The target is an ATP synthase F1 complex delta/epsilon subunit N-terminal domain-containing protein from unclassified Candidatus Saccharibacteria.

Target sequence: MSPDQTMQVKVFAPFKVYYEGPAKSLSGVNDTGPFDILAGHKNFMSLLKPGELAVTTPDHREIKLPIKRGVMHVKADKITVFLDV

Starting nanobody binder, numbered sequentially along the chain: EVQLVESGGRLVRTGGSLRLSCAASGFTVSTYDMGWFRQAPGKEREVVAAIIELFNFAWHADFVKGRFTISRDNAKNTVYLQMNSLKPEDTAVYYCAAEDQERSTVSNDKAYWGQGTQVTVSS

A model of the two together, with the target as the first chain:
Amino acid sequence: MSPDQTMQVKVFAPFKVYYEGPAKSLSGVNDTGPFDILAGHKNFMSLLKPGELAVTTPDHREIKLPIKRGVMHVKADKITVFLDV
Amino acid sequence: EVQLVESGGRLVRTGGSLRLSCAASGFTVSTYDMGWFRQAPGKEREVVAAIIELFNFAWHADFVKGRFTISRDNAKNTVYLQMNSLKPEDTAVYYCAAEDQERSTVSNDKAYWGQGTQVTVSS
């Protein structure tokens, strides 16, 4: 998978969407520490720890969200993040 | 067409229990995000509990954790809110809501809402 491919990212809480759109990468913190997700990543689900969730758009802008807890699902270049806010 | 009909709201004493029901039509509850909201007079509407379809995950707001439980019965196409250890501050109109995850966008979240059912908790 090419590192220049994009993913589709949705970050939401119950009945509220914080971001939905394309991304080159998504970064955060989980049980193993800081992580980065790029296009072509294997399917998995992960719990997110307190910290900063960062989405990098195709035009290299960063969208940063301070989070308390969350759940992330990665599948077929789509990342869906539910935030417990 | 999508319709949500809440029922079960009534007057109960502090410490009591109550189960709210939300009967859905026009869609299958297991394919939508389903939620319960409440609004007390003079206050903003607040989310109480939700089932997030993608994760098959029940979420509860901190102020109701351990007391309220959201659930669903797919055979009856119905979502429930079991409310235990009720307090006077739980007094509110409770609303059922549904949202198709595939259709929601940042610019315009289009959720469907029921009419609401009144819960009153007396001292």
């Amino acid at each position: 998978m090419s590192p220049d491919q994009t993913m589709q990212v949705k970050v939401f809480a119950p009945f509220k969407v914080y971001y939905e759109g394309p991304a080159k990468s998504l970064s955060g913190v989980n049980d193993t520490g800081p992580f980065d997700i790029l296009a072509g990543h294997k399917n998995f689900m992960s719990l997110l720890k307190p910290g900063e969730l960062a989405v990098t758009t195709p035009d290299h802008r960063e969208i940063k969200l301070p989070i308390k807890r969350g759940v992330m699902h990665v599948k077929a270049d789509k990342i869906t993040v539910f935030l417990d806010v | 067409e999508v319709q949500l009909v809440e029922s079960g709201g009534r007057l109960v004493r502090t410490g009591g229990s109550l189960r709210l029901s939300c009967a859905a039509s026009g869609f299958t509850v297991s394919t939508y995000d389903m939620g319960w909201f409440r609004q007390a007079p003079g206050k903003e509407r607040e989310v109480v509990a939700a089932i997030i379809e993608l994760f098959n995950f029940a979420w509860h707001a901190d102020f109701v954790k351990g007391r309220f439980t959201i659930s669903r019965d797919n055979a009856k196409n119905t979502v429930y809110l079991q409310m235990n250890s009720l307090k006077p501050e739980d007094t509110a109109v409770y609303y059922c809501a549904a949202e198709d995850q595939e259709r929601s966008t940042v610019s315009n979240d289009k959720a469907y809402w029921g009419q609401g059912t009144q819960v009153t908790v007396s001292s």

All structures and binding outcomes here are computed predictions, and none has been measured.

The first step swaps Trp59→Leu in the binder's CDR2, and the predicted interaction is severely undermined relative to the starting design, our initial baseline. Trp59 lies against target Pro14 and Phe82 and hydrogen-bonds to Asp84, while the leucine variant cannot be placed reliably. Leucine has neither the broad ring nor a side-chain donor, and both losses probably matter.

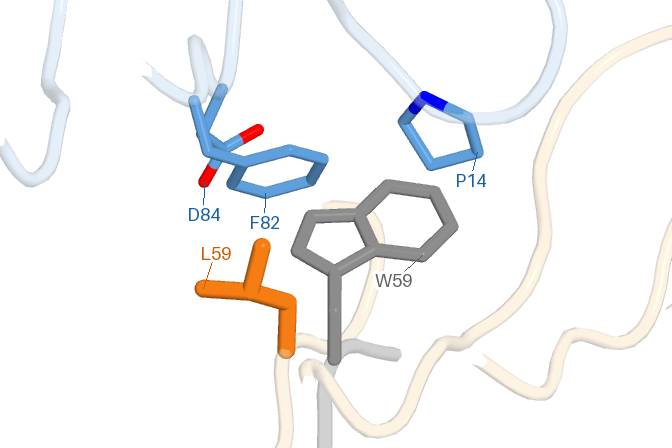
Trp59→Leu beside target Pro14, Phe82 and Asp84, with the old side chain gray, the new one orange and target residues blue. Here and below, any dashes link polar atoms that lie close in one sampled model; the discussion ignores those that don't recur across predictions.

Set against the baseline, the Phe55→Met variant is predicted to bind worse. This CDR2 ring covers a largely hydrophobic patch on the target's strands: Phe12, Met45, Val71, Met72, His73 and Phe82. With methionine the binding geometry becomes uncertain, suggesting that a flexible nonpolar chain is a poor substitute for a flat ring.

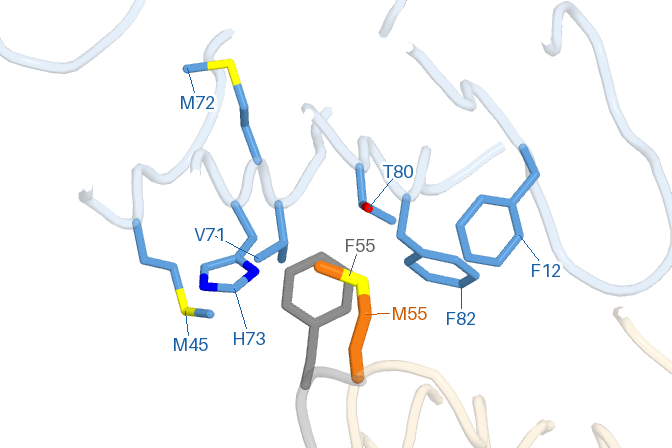
Phe55→Met among target Phe12, Met45, Val71, Met72, His73 and Phe82.

Ser104→Thr in the binder's CDR3 produces modelled binding equivalent to the baseline's. Either side chain only grazes target Glu20, so the added methyl seems to have little to do. Serine stays.

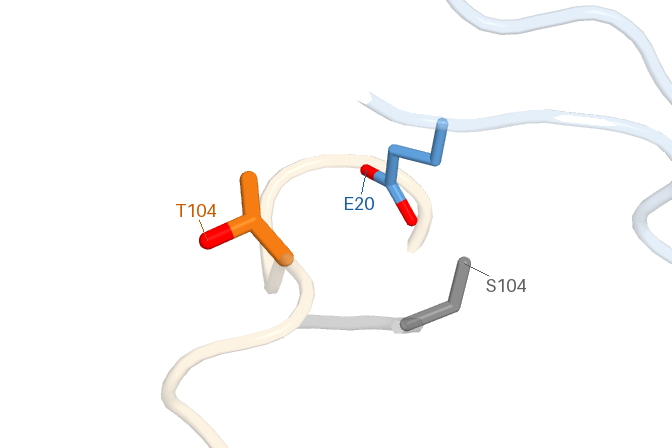
Ser104→Thr near target Glu20, with the old binder overlaid on the new pose.

Computed binding after Val106→His, also in CDR3, is on par with the baseline. Valine brushes target Val17 and Glu20, whereas histidine finds no lasting partner. Elsewhere, binder Lys65 gains a salt bridge to target Asp84 and binder Leu54 loses its packing against target His73. The swap is not kept.

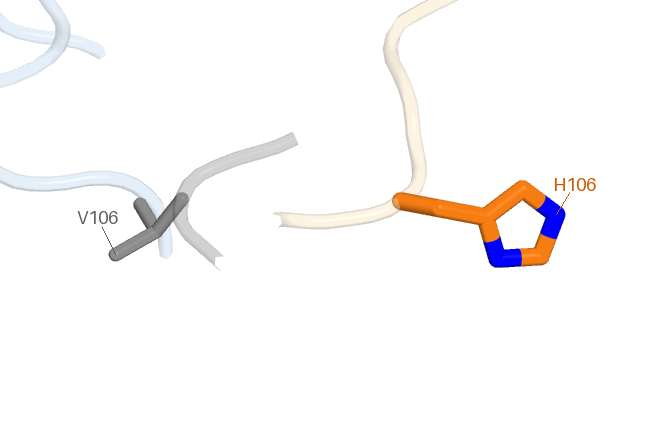
Val106→His, with the old binder overlaid on the new pose and no target residue near enough to draw.

The CDR3 swap Asp109→Tyr seems to do nothing for predicted binding. Aspartate has no stable contact, and tyrosine just reaches target Phe15. Binder Ser104 adds a backbone hydrogen bond to target Lys10, and binder Thr105 settles against target Glu20, but these bring no evident benefit and the baseline stands.

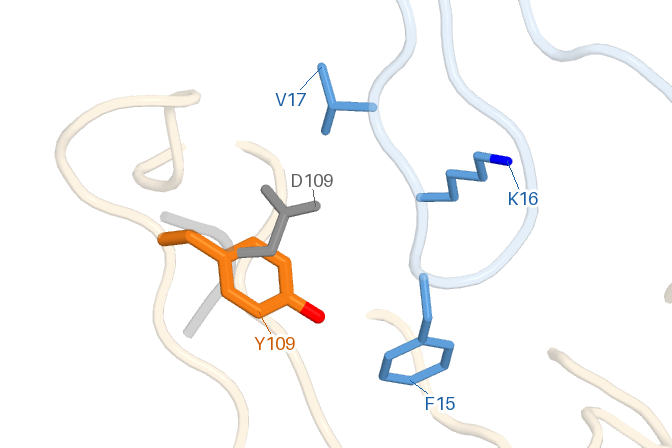
Asp109→Tyr near target Phe15, Lys16 and Val17.

The binder with Leu54→Asn, Phe55→Met and Phe57→Leu is predicted to underperform the baseline. In the unedited CDR2, Leu54 rests on target His73 and Thr80, Phe55 covers the hydrophobic patch, and Phe57 meets target Phe82. The variant has no dependable pose. Thinning this nonpolar face is a plausible cause, though Phe55→Met hurts alone and the other swaps cannot be judged separately.

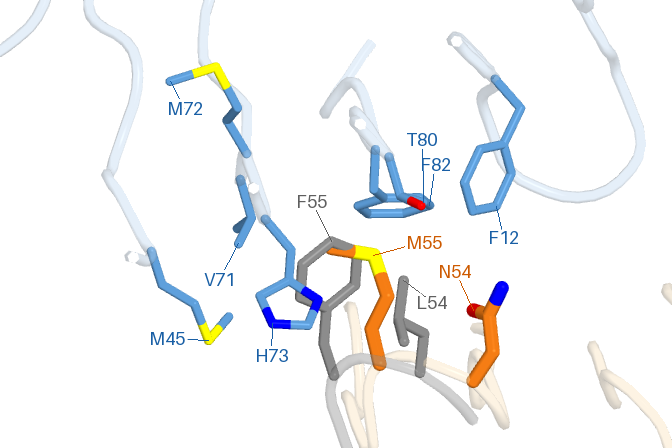
Phe55→Met and Leu54→Asn among target Phe12, Met45, His73, Thr80 and Phe82.

With Tyr32→Leu and Asp33→Asn in CDR1 and Glu99→Trp in CDR3, the modelled interaction is undermined relative to the baseline. Beforehand, binder Tyr32 has no consistent contact, Asp33 skims target Phe12 and Phe15, and Glu99 leans on that same Phe15. Afterwards the complex is poorly defined. Tryptophan may crowd the target ring, but any of the swaps could be responsible.

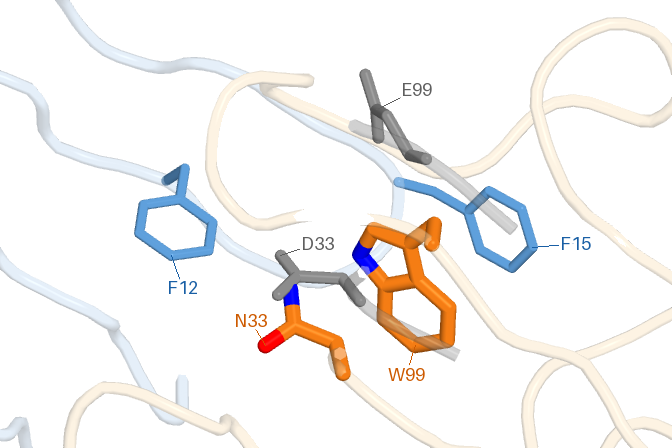
Glu99→Trp and Asp33→Asn beside target Phe12 and Phe15.

The binder's Phe55→Asn variant is compared with the baseline, and its predicted binding is far worse. A small polar amide replaces the ring on the target's hydrophobic patch, and no convincing pose emerges. The penalty exceeds methionine's, plausibly because asparagine gives up nonpolar character as well as shape.

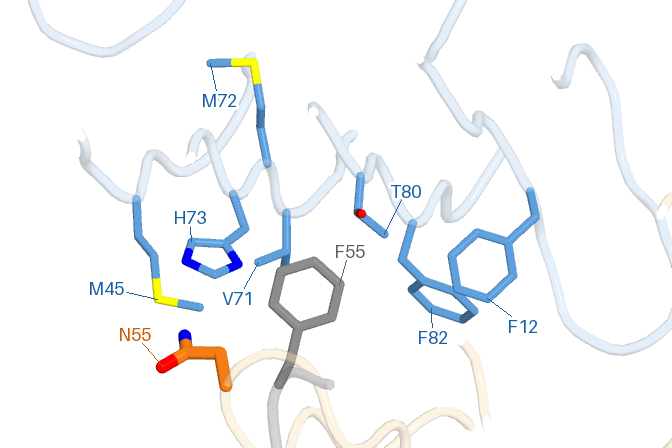
Phe55→Asn among target Phe12, Met45, Val71, Met72, His73 and Phe82.

Gln101→Glu in the binder's CDR3 produces looser computed binding than the baseline. Gln101 makes a backbone hydrogen bond with target Lys10, and the variant's placement is unclear. One might expect a carboxylate to suit a nearby lysine, so the contacts do not explain this loss.

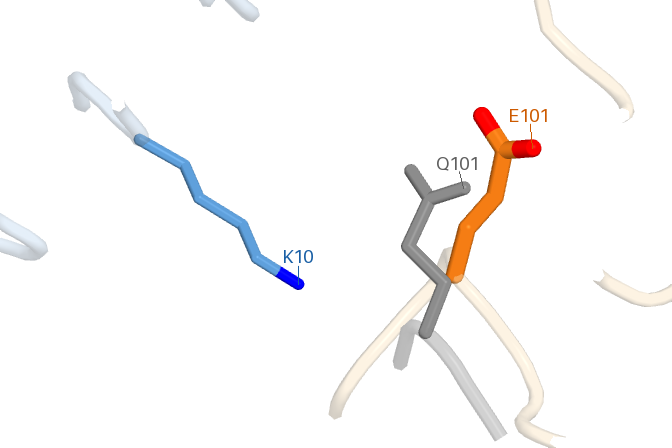
Gln101→Glu beside target Lys10.

Predicted binding after Ala111→Ile in CDR3 is better than the baseline's. Both side chains pack against target Phe15, a loop residue also held by binder Phe37, Ala97 and Glu99, and the larger isoleucine probably fills the space around that ring more fully. Binder Gln101 also gains packing against target Lys10, while binder Leu54 slips off target His73. This variant becomes the baseline.

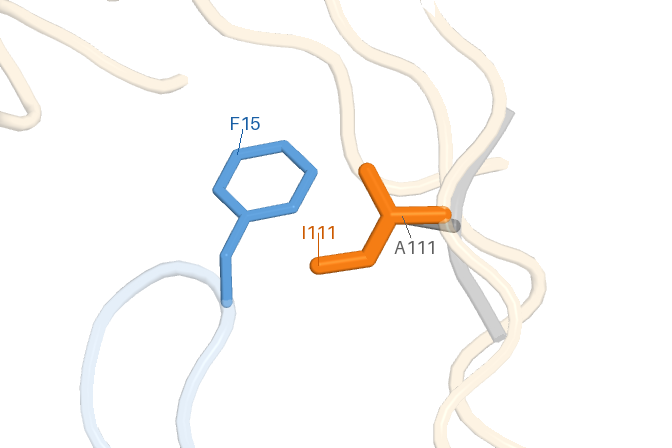
Ala111→Ile beside target Phe15.

The CDR1 swap Asp33→Leu seems to hurt badly, with predicted binding far below the new baseline's. Aspartate makes only glancing contact with target Phe12 and Phe15, yet with leucine the binder has no trustworthy pose. Such light contacts do not account for the loss, although aspartate might help shape the binder's own loops.

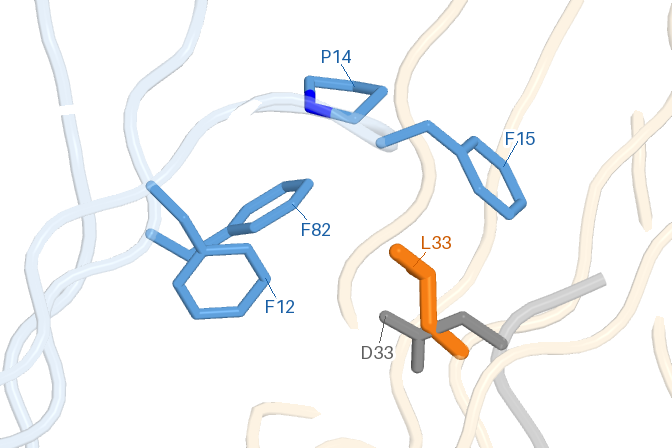
Asp33→Leu near target Phe12, Pro14, Phe15 and Phe82.

The binder with Phe57→Ile, Ser104→Thr and Val106→Asp is predicted to outbind the baseline. Ile57 preserves the CDR2 packing against target Phe82. In the Ile111 baseline, binder Ser104 hydrogen-bonds to target Lys10 and binder Val106 rests on target Val17; now threonine merely brushes target Glu20 and aspartate has no regular partner. Binder Gln101 also loses packing against target Lys10 and Phe12, and binder Asp109 approaches the like-charged target Glu20. These contacts do not explain the gain, and no single swap can claim it. All three enter the baseline.

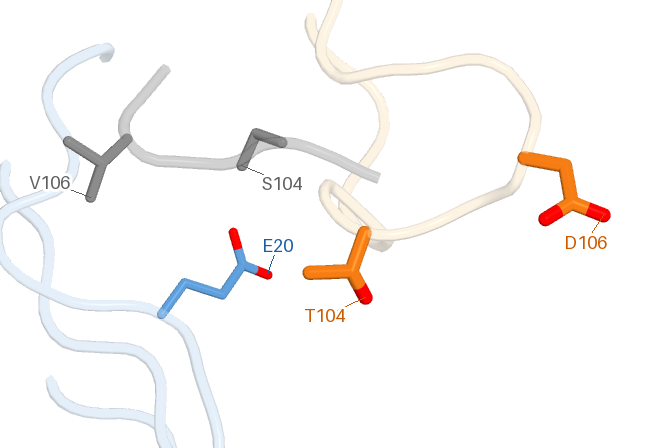
Ser104→Thr and Val106→Asp with target Glu20, the old binder overlaid on the new pose.

Due to Ala50→Trp in CDR2, the computed interaction is greatly weakened relative to the baseline. Alanine sits directly against target Pro14 and Phe15, and the tryptophan variant finds no well-defined fit. Most likely a space that suits a methyl group cannot take an indole.

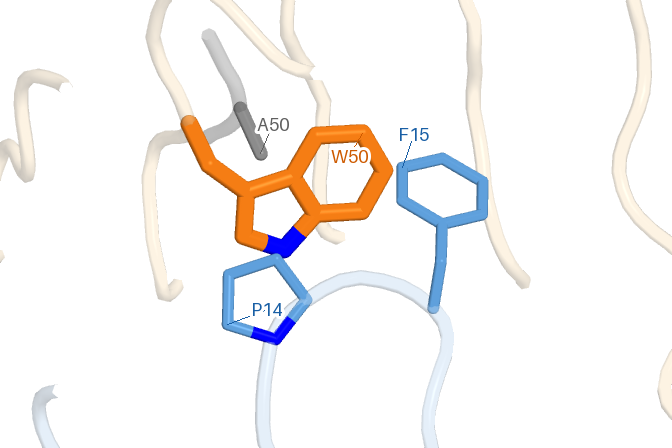
Ala50→Trp beside target Pro14 and Phe15.

Weighed against the baseline, the binder's Ile57→Arg variant is expected to bind worse. Arginine still lies against target Phe82 and even adds a salt bridge to target Asp84. Perhaps partly burying a charge beside the aromatic ring costs more than the bridge returns. Isoleucine stays.

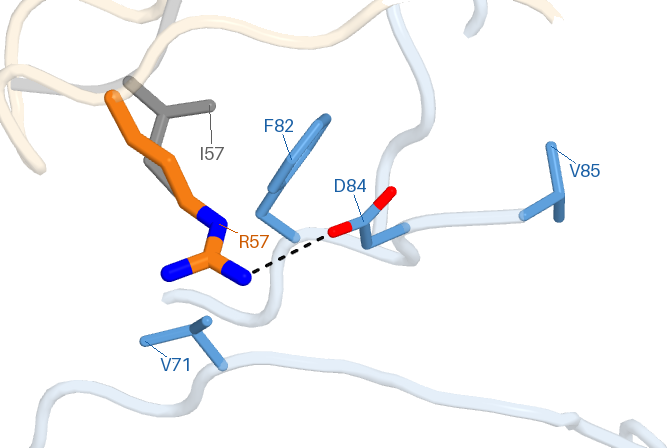
Ile57→Arg near target Val71, Phe82, Asp84 and Val85.

Arg103→Leu in the binder's CDR3 gives predicted binding equivalent to the baseline's. Arginine has no persistent contact in this baseline, and leucine only skims target Glu20. Binder Trp59 gains packing against target Asp84 and a hydrogen bond to its backbone, without apparent advantage, so the swap is dropped.

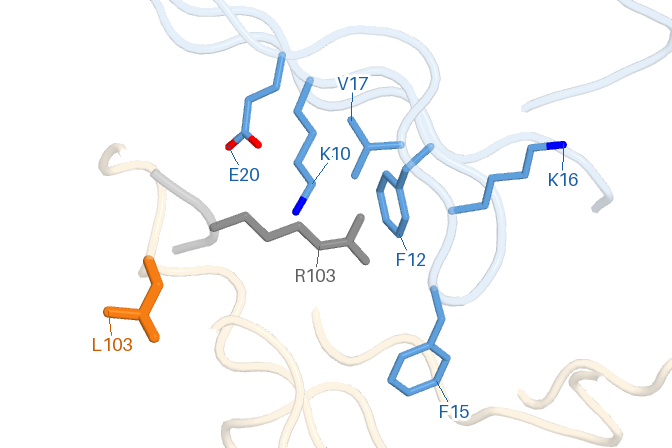
Arg103→Leu with target Lys10, Phe12, Phe15, Lys16, Val17 and Glu20.

Modelled binding after Phe55→Ile in CDR2 is far worse than the baseline's. Phenylalanine reaches target Phe12, Met45, Val71, Met72, His73, Thr80 and Phe82, of which isoleucine retains only Phe82. Binder Leu54 picks up target Phe12 and binder Asp109 moves clear of target Glu20, but neither compensates. Taken with methionine and asparagine, this suggests that the patch needs the reach and flatness of a ring as well as hydrophobicity.

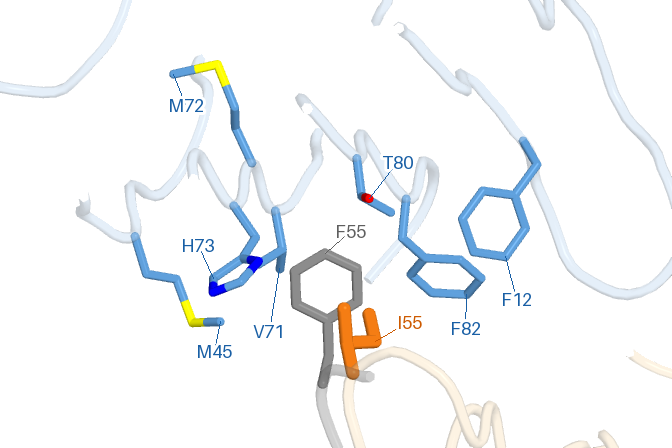
Phe55→Ile among target Phe12, Met45, Val71, Met72, His73, Thr80 and Phe82.

The CDR3 swap Thr104→Asn appears to leave predicted binding where the baseline has it. Threonine's faint contact with target Glu20 disappears, as seems affordable at a peripheral position. Threonine is retained.

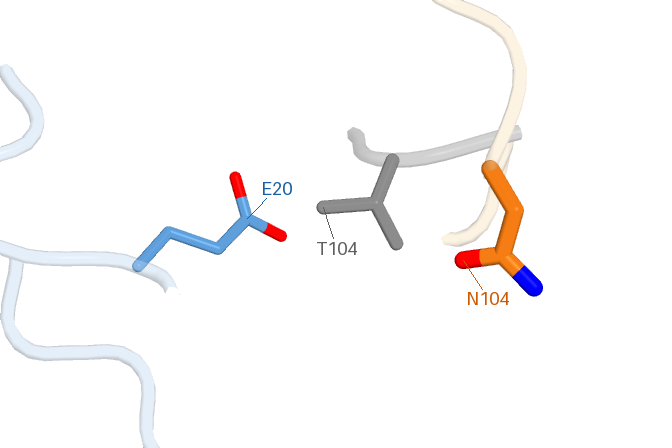
Thr104→Asn near target Glu20.

The binder with Leu54→Tyr is computed to outbind the baseline. Tyrosine keeps leucine's packing against target His73 and Thr80 and adds a hydrogen bond to that histidine. A ring bearing a hydroxyl plausibly suits this more polar edge of the hydrophobic patch. Binder Asp109 also no longer sits close to target Glu20. Tyr54 joins the baseline.

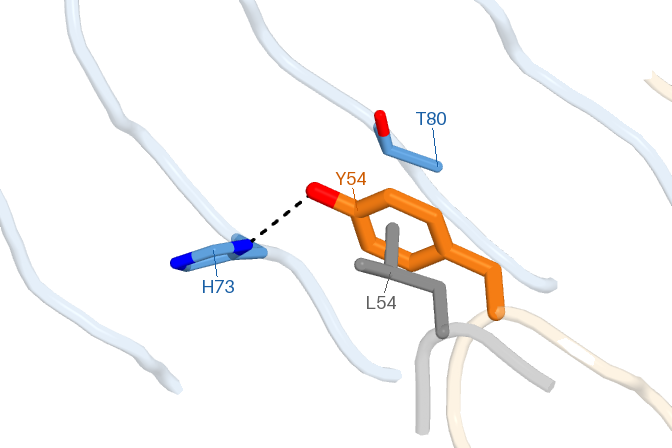
Leu54→Tyr beside target His73 and Thr80.

With Asp106→Val, which restores the starting CDR3 residue, the predicted interaction is undisturbed relative to the baseline. Neither side chain holds a contact with the target here, which suggests that aspartate contributes little by itself. The baseline keeps Asp106.

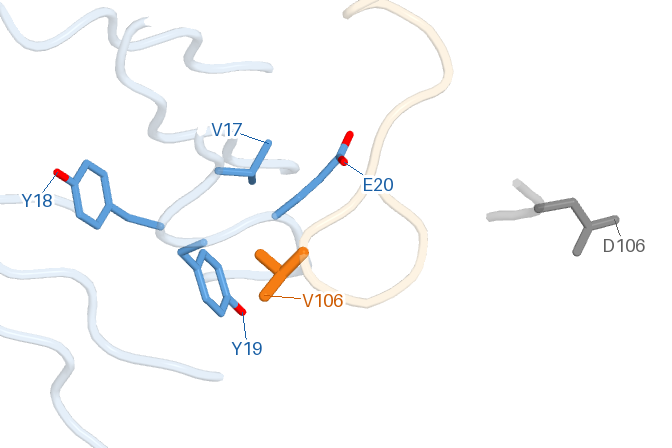
Asp106→Val with target Val17, Tyr18, Tyr19 and Glu20, the old binder overlaid on the new pose.

The best design of the series carries Leu54→Tyr, Phe57→Ile, Ser104→Thr, Val106→Asp and Ala111→Ile. It is predicted to bind far better than the start, and its interface is modelled with confidence.

Final sequence: EVQLVESGGRLVRTGGSLRLSCAASGFTVSTYDMGWFRQAPGKEREVVAAIIEYFNIAWHADFVKGRFTISRDNAKNTVYLQMNSLKPEDTAVYYCAAEDQERTTDSNDKIYWGQGTQVTVSS

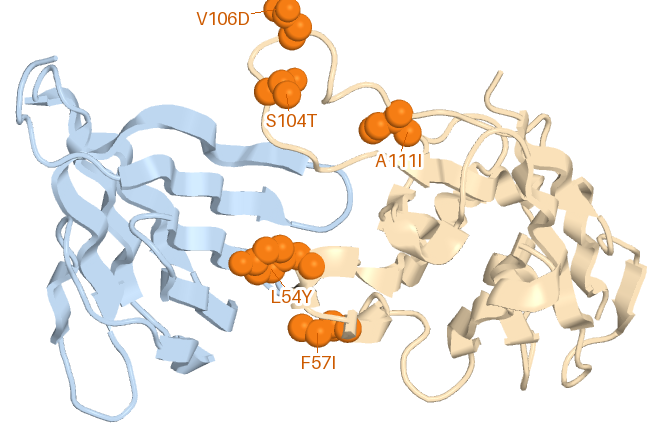
The whole final complex, with the target pale blue, the binder pale orange and side chains that differ from the start as orange spheres.

The predictions favor a binder that covers the target's hydrophobic strand surface with CDR2. That means phenylalanine at binder position 55, supported by nonpolar Ile52 and Ile57 against target Phe82. At the edges, they favor aromatics that can also hydrogen-bond: binder Tyr54 to target His73, and binder Trp59 to target Asp84.

They also favor a snug enclosure for target Phe15, built from binder Phe37, Ala50, Ala97, Glu99 and Ile111, with a small side chain at 50 and a larger aliphatic one at 111. Binder Asp33 and Gln101 are best retained, though the reasons are less clear; the latter hydrogen-bonds to target Lys10. Binder positions 103, 104, 106 and 109 tolerate the single swaps tried, even though Arg103 forms a salt bridge with target Glu20 in the final model. The changes to avoid, on these predictions, are losing the ring at binder position 55 or 59, tryptophan's bulk at 50, leucine at 33, and arginine at 57 or glutamate at 101, however inviting the nearby opposite charge looks.